# Reading a nanobody interface on a glutaredoxin-like domain

The target is a glutaredoxin-like domain from Gammaproteobacteria, and the binder is a 122-residue nanobody. All structures and binding effects described here are computed; nothing has been measured.

Target sequence: MGAELILYTREGCHLCEQMQRELVILKDWPEFQLRIVDIDEDPALRERFNEKVPVLTLGEDIICCHRLDRHGLAAALRPD

Starting nanobody: QVQLQESGGGLVQAGGSLRLSCAKSGRTFTLGPMGWFRQAPGKEREFVAAILWLAGDTNYADSVKGRFTILRDKGMNTAYLQMNSLEPEDTAVYYCAAAELIRIGGYYFDFWGQGTQVTVSS

This is the structural model for those sequences.
Amino acid sequence: MGAELILYTREGCHLCEQMQRELVILKDWPEFQLRIVDIDEDPALRERFNEKVPVLTLGEDIICCHRLDRHGLAAALRPD
Amino acid sequence: QVQLQESGGGLVQAGGSLRLSCAKSGRTFTLGPMGWFRQAPGKEREFVAAILWLAGDTNYADSVKGRFTILRDKGMNTAYLQMNSLEPEDTAVYYCAAAELIRIGGYYFDFWGQGTQVTVSS
């Protein structure tokens, strides 16, 4: 089973839509699963990620904000 | 958990149109893709269409491209399948599907509706 990434988003966020699109077309990458979370459904998430969405995380680590960082994602998905 | 309720099936003449609806209930924080599958008697369930809930990008089986349109209404938590130029070969039980997670490399669905019958007469 591959790593689970979380993409934190907000309604009406075109950068969020773009990052989702870029993630789902990745090929020849380590297997991962993607969960999409709406920050406005949780006051704690809204406070944490306010103007930072889209935020891509693996566990507690933020991989990137606003635009996909392919190098950072590849590094995060490498087995230790 | 997500629960799915299809509606809109029925009997239609060849060349006609139908719109299927699939309302999802439960929490929407997972915002995963939704899709439609169909199963004709004696055949395996086959993919029809899918939509990325957040981005709105769509994907279709070759057999339905240009005739079917998948749509979503985020406010109503509902996906639709607009089926035009229906053919007898489109006769099947149509199933709505939803996923909690997006697995890269394909559409993998975790939740399924009970299905709605579409019958296309010649």

Residues are numbered sequentially along each chain, without an antibody numbering scheme.

The starting design lays CDR3 along a target strand and the adjoining loop, with the backbones of its Ile102 and Ile104 hydrogen bonding to those of target Leu34 and Phe32. CDR2 covers the target helix bearing Glu17, Gln20 and Arg21, while CDR1 reaches target Ile36, Asp38 and Glu41. The binder's Asp57, Lys74 and Glu100 form salt bridges with target Arg21, Glu11 and Arg35, respectively.

Each trial alters the nanobody and is compared with the parent sequence, meaning the best design up to that point.

## Trial 1: D57E

Asp57 in CDR2 lies against target Arg21 in a salt bridge. With glutamate in its place, predicted binding is essentially unchanged. The longer side chain keeps the bridge, so this pairing seems to tolerate either acid. Elsewhere, small gains in CDR2 contact accompany the loss of the binder's Lys74 bridge. The parent sequence stays.

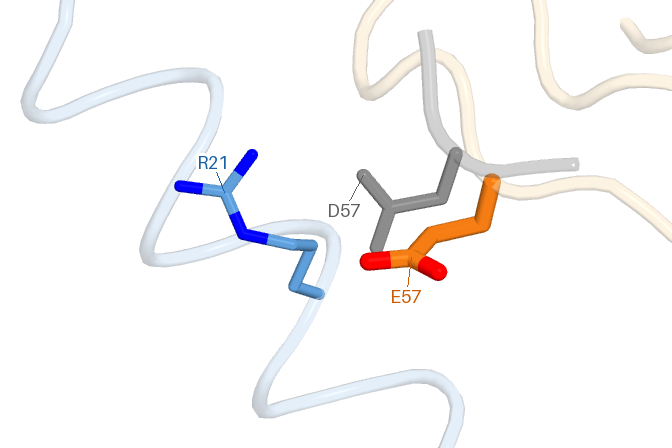
D57E beside target Arg21, with the old side chain in gray, the new one in orange and target residues in blue. Throughout, dashed lines are the polar contacts of just the one model drawn; the discussion ignores those that don't recur across predictions.

## Trial 2: A55E and D57E

Ala55 in CDR2 touches target Glu17 and hydrogen bonds through its backbone to Gln20, while Asp57 pairs with target Arg21. Changing both to glutamate is expected to reduce affinity, and neither is adopted. The model yields no reliable arrangement to inspect. Since D57E alone is neutral, suspicion falls on A55E, which may put a larger, negative side chain too near target Glu17.

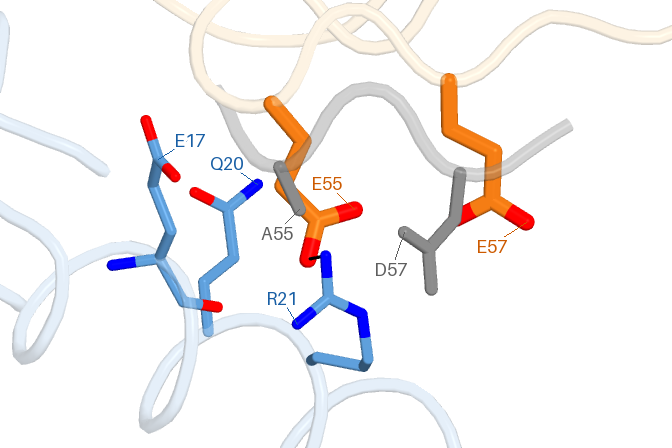
A55E and D57E, with target Glu17, Gln20 and Arg21.

## Trial 3: L101W

Leu101 in CDR3 rests on Gln33 and Arg35 of the target strand. Tryptophan here leaves predicted binding about where it was. The ring additionally reaches target Glu4 and Leu34, a reminder that touching more of the target need not bring an advantage. Leucine is retained.

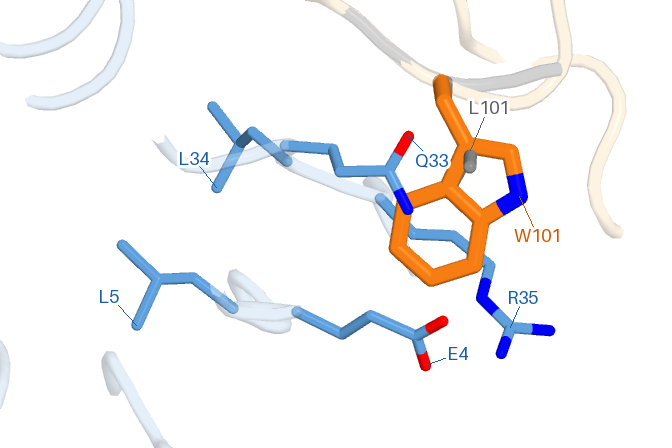
L101W among target Glu4, Gln33, Leu34 and Arg35.

## Trial 4: I104R

Ile104 in CDR3 contacts target Val24 and Phe32 and pairs with the Phe32 backbone. Arginine is computed to be neutral, so the parent sequence stands. It leans on target Trp29 and Phe32 and hydrogen bonds to the backbone of Trp29 and Pro30. These bonds may just compensate for losing the Val24 contact and the backbone pairing.

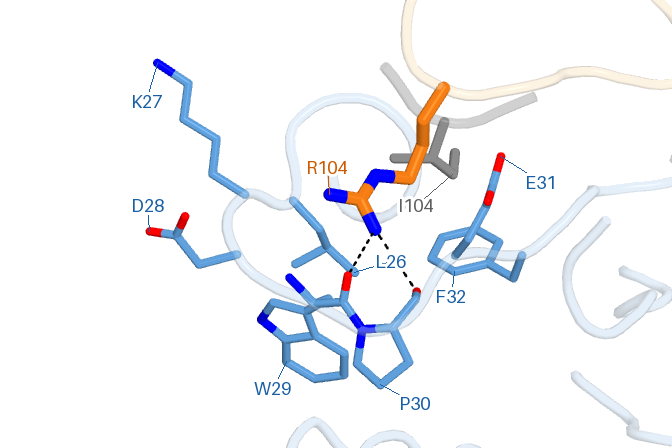
I104R beside the target loop from Leu26 to Phe32.

## Trial 5: R103K

Arg103 in CDR3 lies against target Gln33. Predicted binding is reduced with lysine, which is set aside. The position of the new side chain is uncertain. Both residues are positive, so the difference may lie in shape: arginine ends in a flat group that can rest against a glutamine amide.

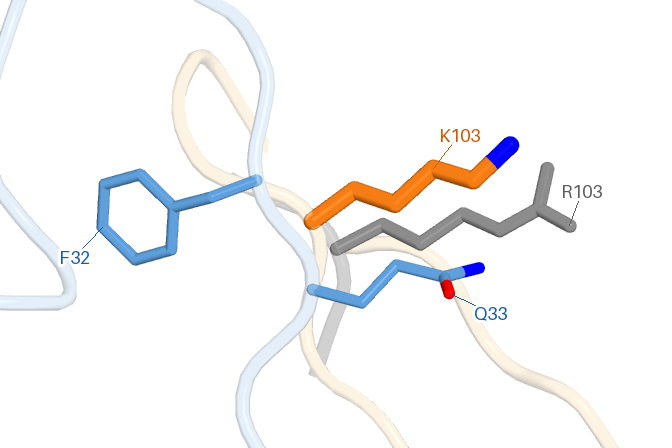
R103K near target Phe32 and Gln33.

## Trial 6: G105R

Gly105 in CDR3 makes no lasting contact with the target. Introducing arginine is expected to enhance affinity. The new side chain hydrogen bonds to the backbone of target Trp29, although the binder's Ile102 loses touch with target Val24 and its Arg103 loosens from Gln33. Arginine probably helps by reaching an exposed carbonyl in a loop that also carries acidic residues. G105R enters the parent sequence.

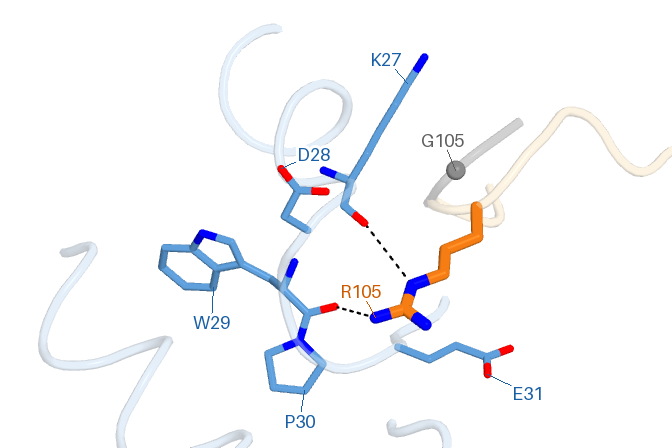
G105R beside the target loop from Lys27 to Glu31.

## Trial 7: L54E

Leu54 in CDR2 nestles among target Thr9, Cys16, Glu17 and Gln20. Glutamate is computed to be unfavorable and is dropped. Its carboxylate sits close to target Glu11, so the likely cost is repulsion between like charges, together with the loss of leucine's nonpolar packing.

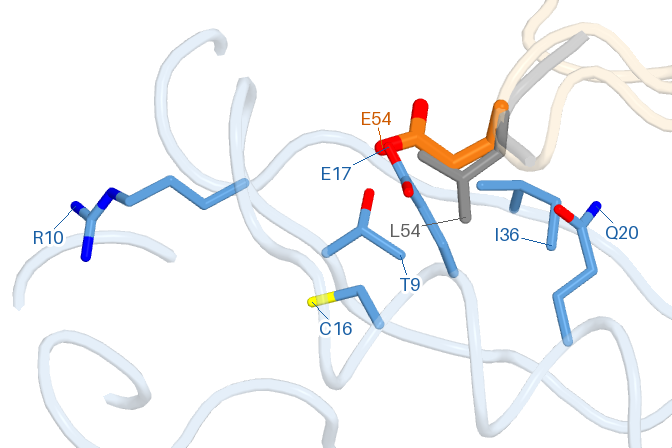
L54E among target Thr9, Cys16, Glu17, Gln20 and Ile36.

## Trial 8: R103L

In the current parent sequence, Arg103 only grazes target Phe32 and Gln33. Leucine reduces predicted binding, so arginine stays. No dependable picture of the complex emerges, but a branched aliphatic side chain may be a poor partner for the flat, polar end of Gln33.

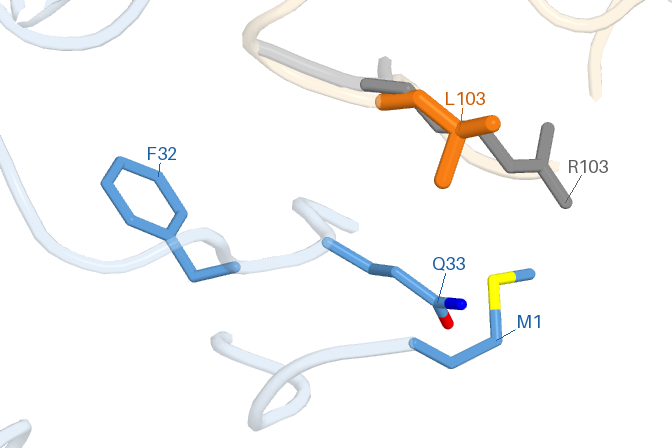
R103L near target Phe32 and Gln33.

## Trial 9: I102D

Ile102 in CDR3 touches target Gln20, Leu34 and Ile36 and pairs with the Leu34 backbone. Predicted binding is roughly unchanged with aspartate, which is not carried forward. The backbone bond survives, and the acid accepts a hydrogen bond from Gln20, perhaps offsetting the lost Ile36 contact. Main-chain pairing can leave some freedom in the choice of side chain.

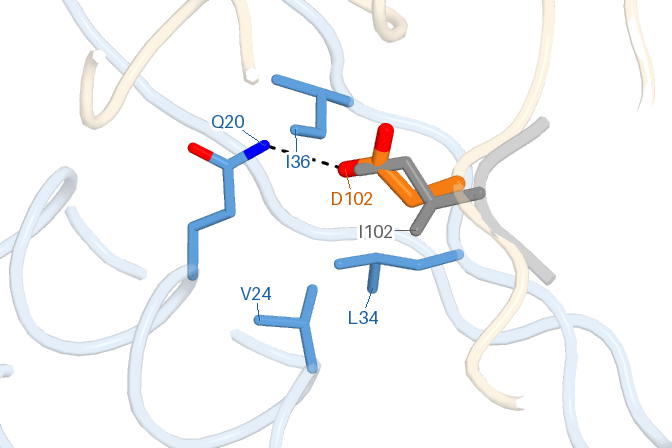
I102D with target Gln20, Val24, Leu34 and Ile36.

## Trial 10: L101G

This substitution removes the Leu101 side chain, which covers target Gln33 and Arg35. Expected affinity falls sharply, and leucine is kept. The model cannot place the variant with confidence. Glycine probably both strips away packing and loosens the backbone next to the pairing with target Leu34.

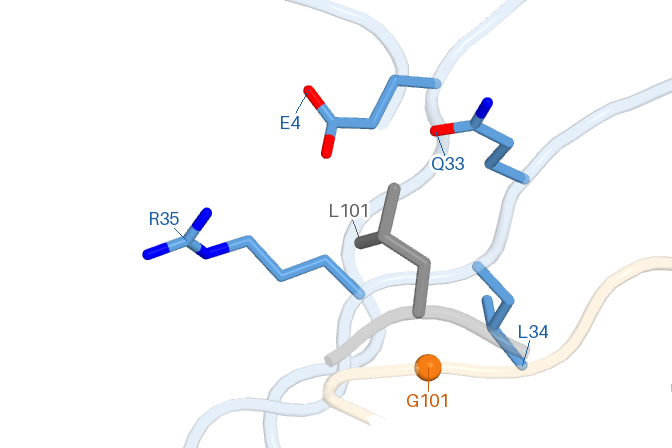
L101G with target Glu4, Gln33, Leu34 and Arg35.

## Trial 11: L31S

Leu31 in CDR1 lies across Ile36, Val37 and Asp38 of the target strand. Serine is computed to be unfavorable, leaving the parent sequence as it is. Its contacts cannot be read reliably, but a small polar side chain is unlikely to cover this partly hydrophobic patch as leucine does.

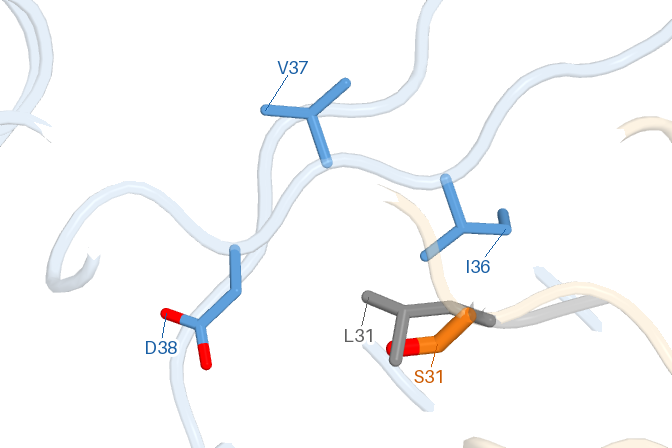
L31S facing target Ile36, Val37 and Asp38.

## Trial 12: R103Y

Tyrosine replaces Arg103, which makes only glancing contact with target Phe32 and Gln33. Predicted binding is improved, and R103Y joins G105R in the parent sequence. The tyrosine settles against Gln33. A broad, flat group plausibly suits this surface, which would also explain why lysine and leucine fare worse than arginine.

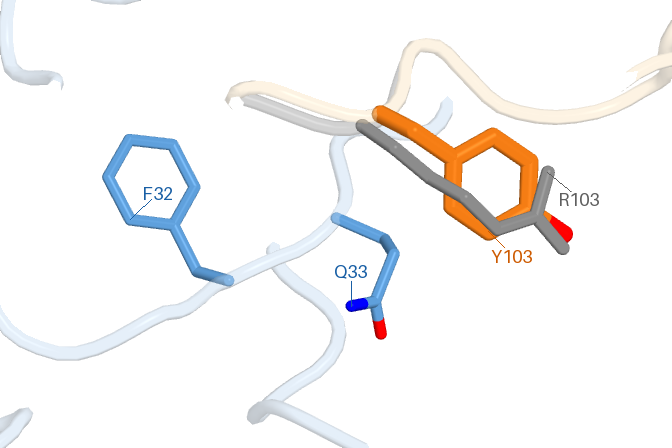
R103Y beside target Phe32 and Gln33.

## Trial 13: L101F

Leu101 now touches target Glu4 as well as Gln33 and Arg35. Phenylalanine is expected to reduce affinity greatly and is not adopted. It meets the same residues, while the binder's Lys74 loses its bridge to target Glu11 and its Ile104 leaves Val24. These contacts do not readily explain so large a drop, and bulk alone cannot, since tryptophan is tolerated in an earlier parent sequence.

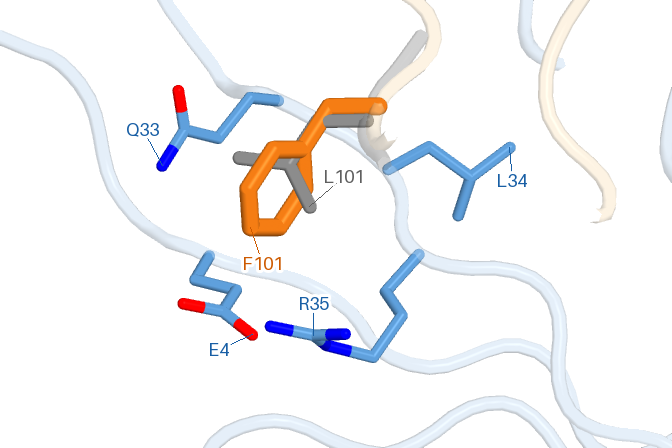
L101F with target Glu4, Gln33, Leu34 and Arg35.

## Trial 14: F29K and I102V

The binder's Phe29, in CDR1, has no steady target contact, while its Ile102 touches target Gln20, Leu34 and Ile36. With lysine and valine in these places, predicted binding is greatly improved, and both enter the parent sequence.

The new Lys29 forms a salt bridge with Glu41 on a target helix. Val102 keeps the Leu34 backbone bond and the Ile36 contact, and the binder's Lys74 switches from target Glu11 to Glu17. Better charge pairing and an easier fit for valine are both plausible, but neither substitution is tried alone, so the credit cannot be divided.

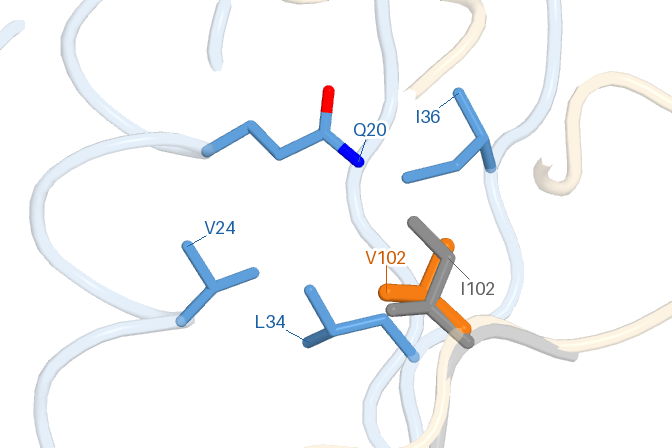
I102V with target Gln20, Val24, Leu34 and Ile36.

## Trial 15: L101I

Leu101, resting on target Gln33 and Arg35, becomes its isomer isoleucine. The substitution is computed to be unfavorable, so leucine remains. Isoleucine touches the same residues, but its binder neighbors lose packing: Glu100 against target Arg35 and Val102 against Ile36. Branching close to the backbone may shift this stretch of CDR3.

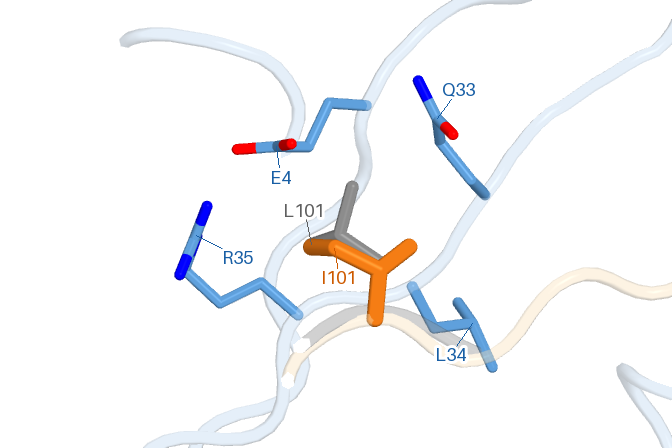
L101I with target Glu4, Gln33, Leu34 and Arg35.

## Trial 16: Y103K

Tyr103 lies against target Gln33. Exchanging it for lysine strongly reduces predicted binding, and tyrosine is kept. Lysine still touches Gln33 and even hydrogen bonds to it, so the contacts alone do not explain the loss. As in trial 5, a slender, flexible chain may be a poor replacement for a flat group.

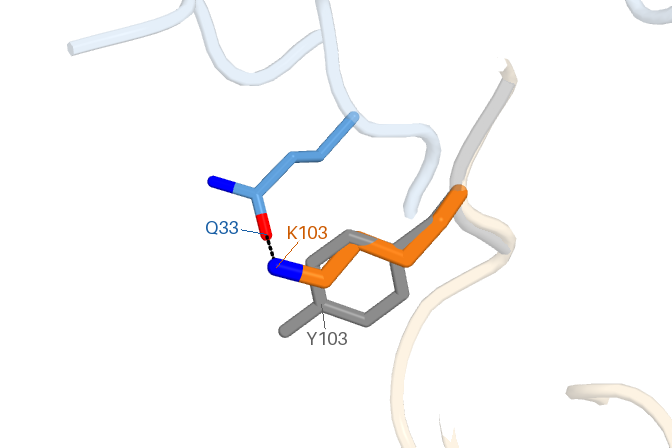
Y103K beside target Gln33.

## Trial 17: Y103E

Here glutamate replaces Tyr103, again opposite target Gln33. Expected affinity drops steeply, and the parent sequence stands. Glutamate hydrogen bonds to Gln33 but approaches target Glu31, and the binder's Lys29 loses its bridge to Glu41. Charge repulsion probably adds to the cost of removing the ring.

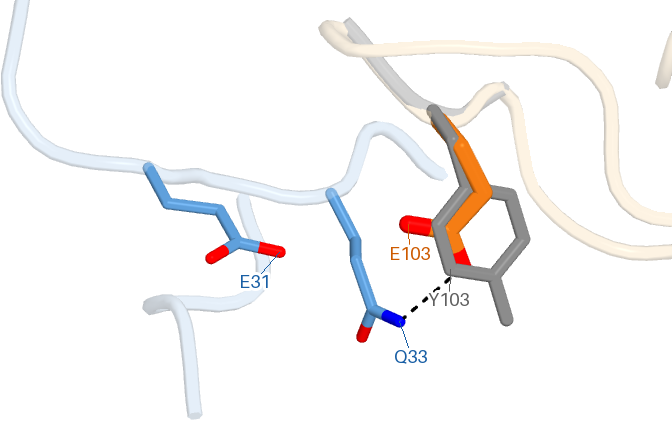
Y103E with target Glu31 and Gln33.

## Trial 18: L31P

The binder's Leu31 contacts target Ile36 and Asp38. Proline is computed to be highly unfavorable and is not taken up. It reaches only Ile36, and the binder's Lys74 and Ile104 lose their contacts with target Glu17 and Lys27. Like serine, proline lacks leucine's reach, and its rigid backbone may also reshape CDR1.

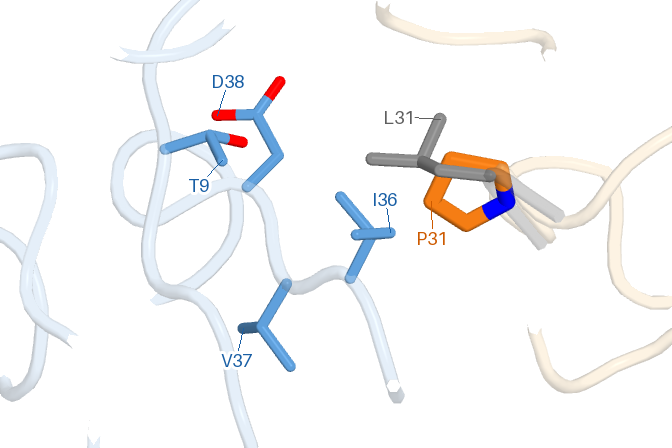
L31P with target Thr9, Ile36, Val37 and Asp38.

## The final design

The best design overall comes from trial 14 and carries F29K, I102V, R103Y and G105R. Its predicted binding is greatly improved over the start, and its interface is modelled with confidence.

Final nanobody: QVQLQESGGGLVQAGGSLRLSCAKSGRTKTLGPMGWFRQAPGKEREFVAAILWLAGDTNYADSVKGRFTILRDKGMNTAYLQMNSLEPEDTAVYYCAAAELVYIRGYYFDFWGQGTQVTVSS

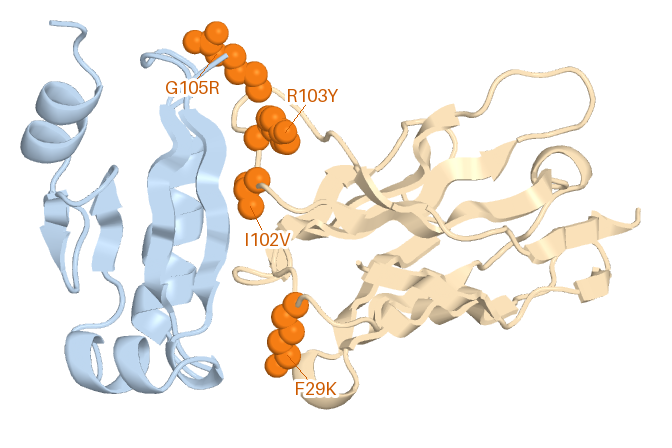
The final complex, with the target in pale blue, the binder in pale orange and the side chains that differ from the start as orange spheres.

## What this target wants from a binder

The predictions favor a CDR3 that pairs with the target strand at Leu34. Binder position 102 supplies that backbone bond with isoleucine, aspartate or valine. Beside it, leucine at 101 covers target Gln33 and Arg35; tryptophan is tolerated there, but glycine, phenylalanine and isoleucine are not. Position 103 does best with tyrosine against Gln33, while lysine, leucine and glutamate are disfavored. Position 104 accepts isoleucine or arginine, and arginine at 105 reaches the backbone of the target's Trp29 loop.

Outside CDR3, the predictions favor leucine at binder position 31 over target Ile36 and at 54 against the target helix. Complementary charges ring these contacts: an acid at 57 for target Arg21, Glu100 for Arg35, Lys74 for Glu17, and Lys29 for Glu41, though the benefit of Lys29 is seen only together with Val102.

The computed outcomes argue against serine or proline at binder position 31, and against acids near the target's own glutamates, at 54, 103 and probably 55.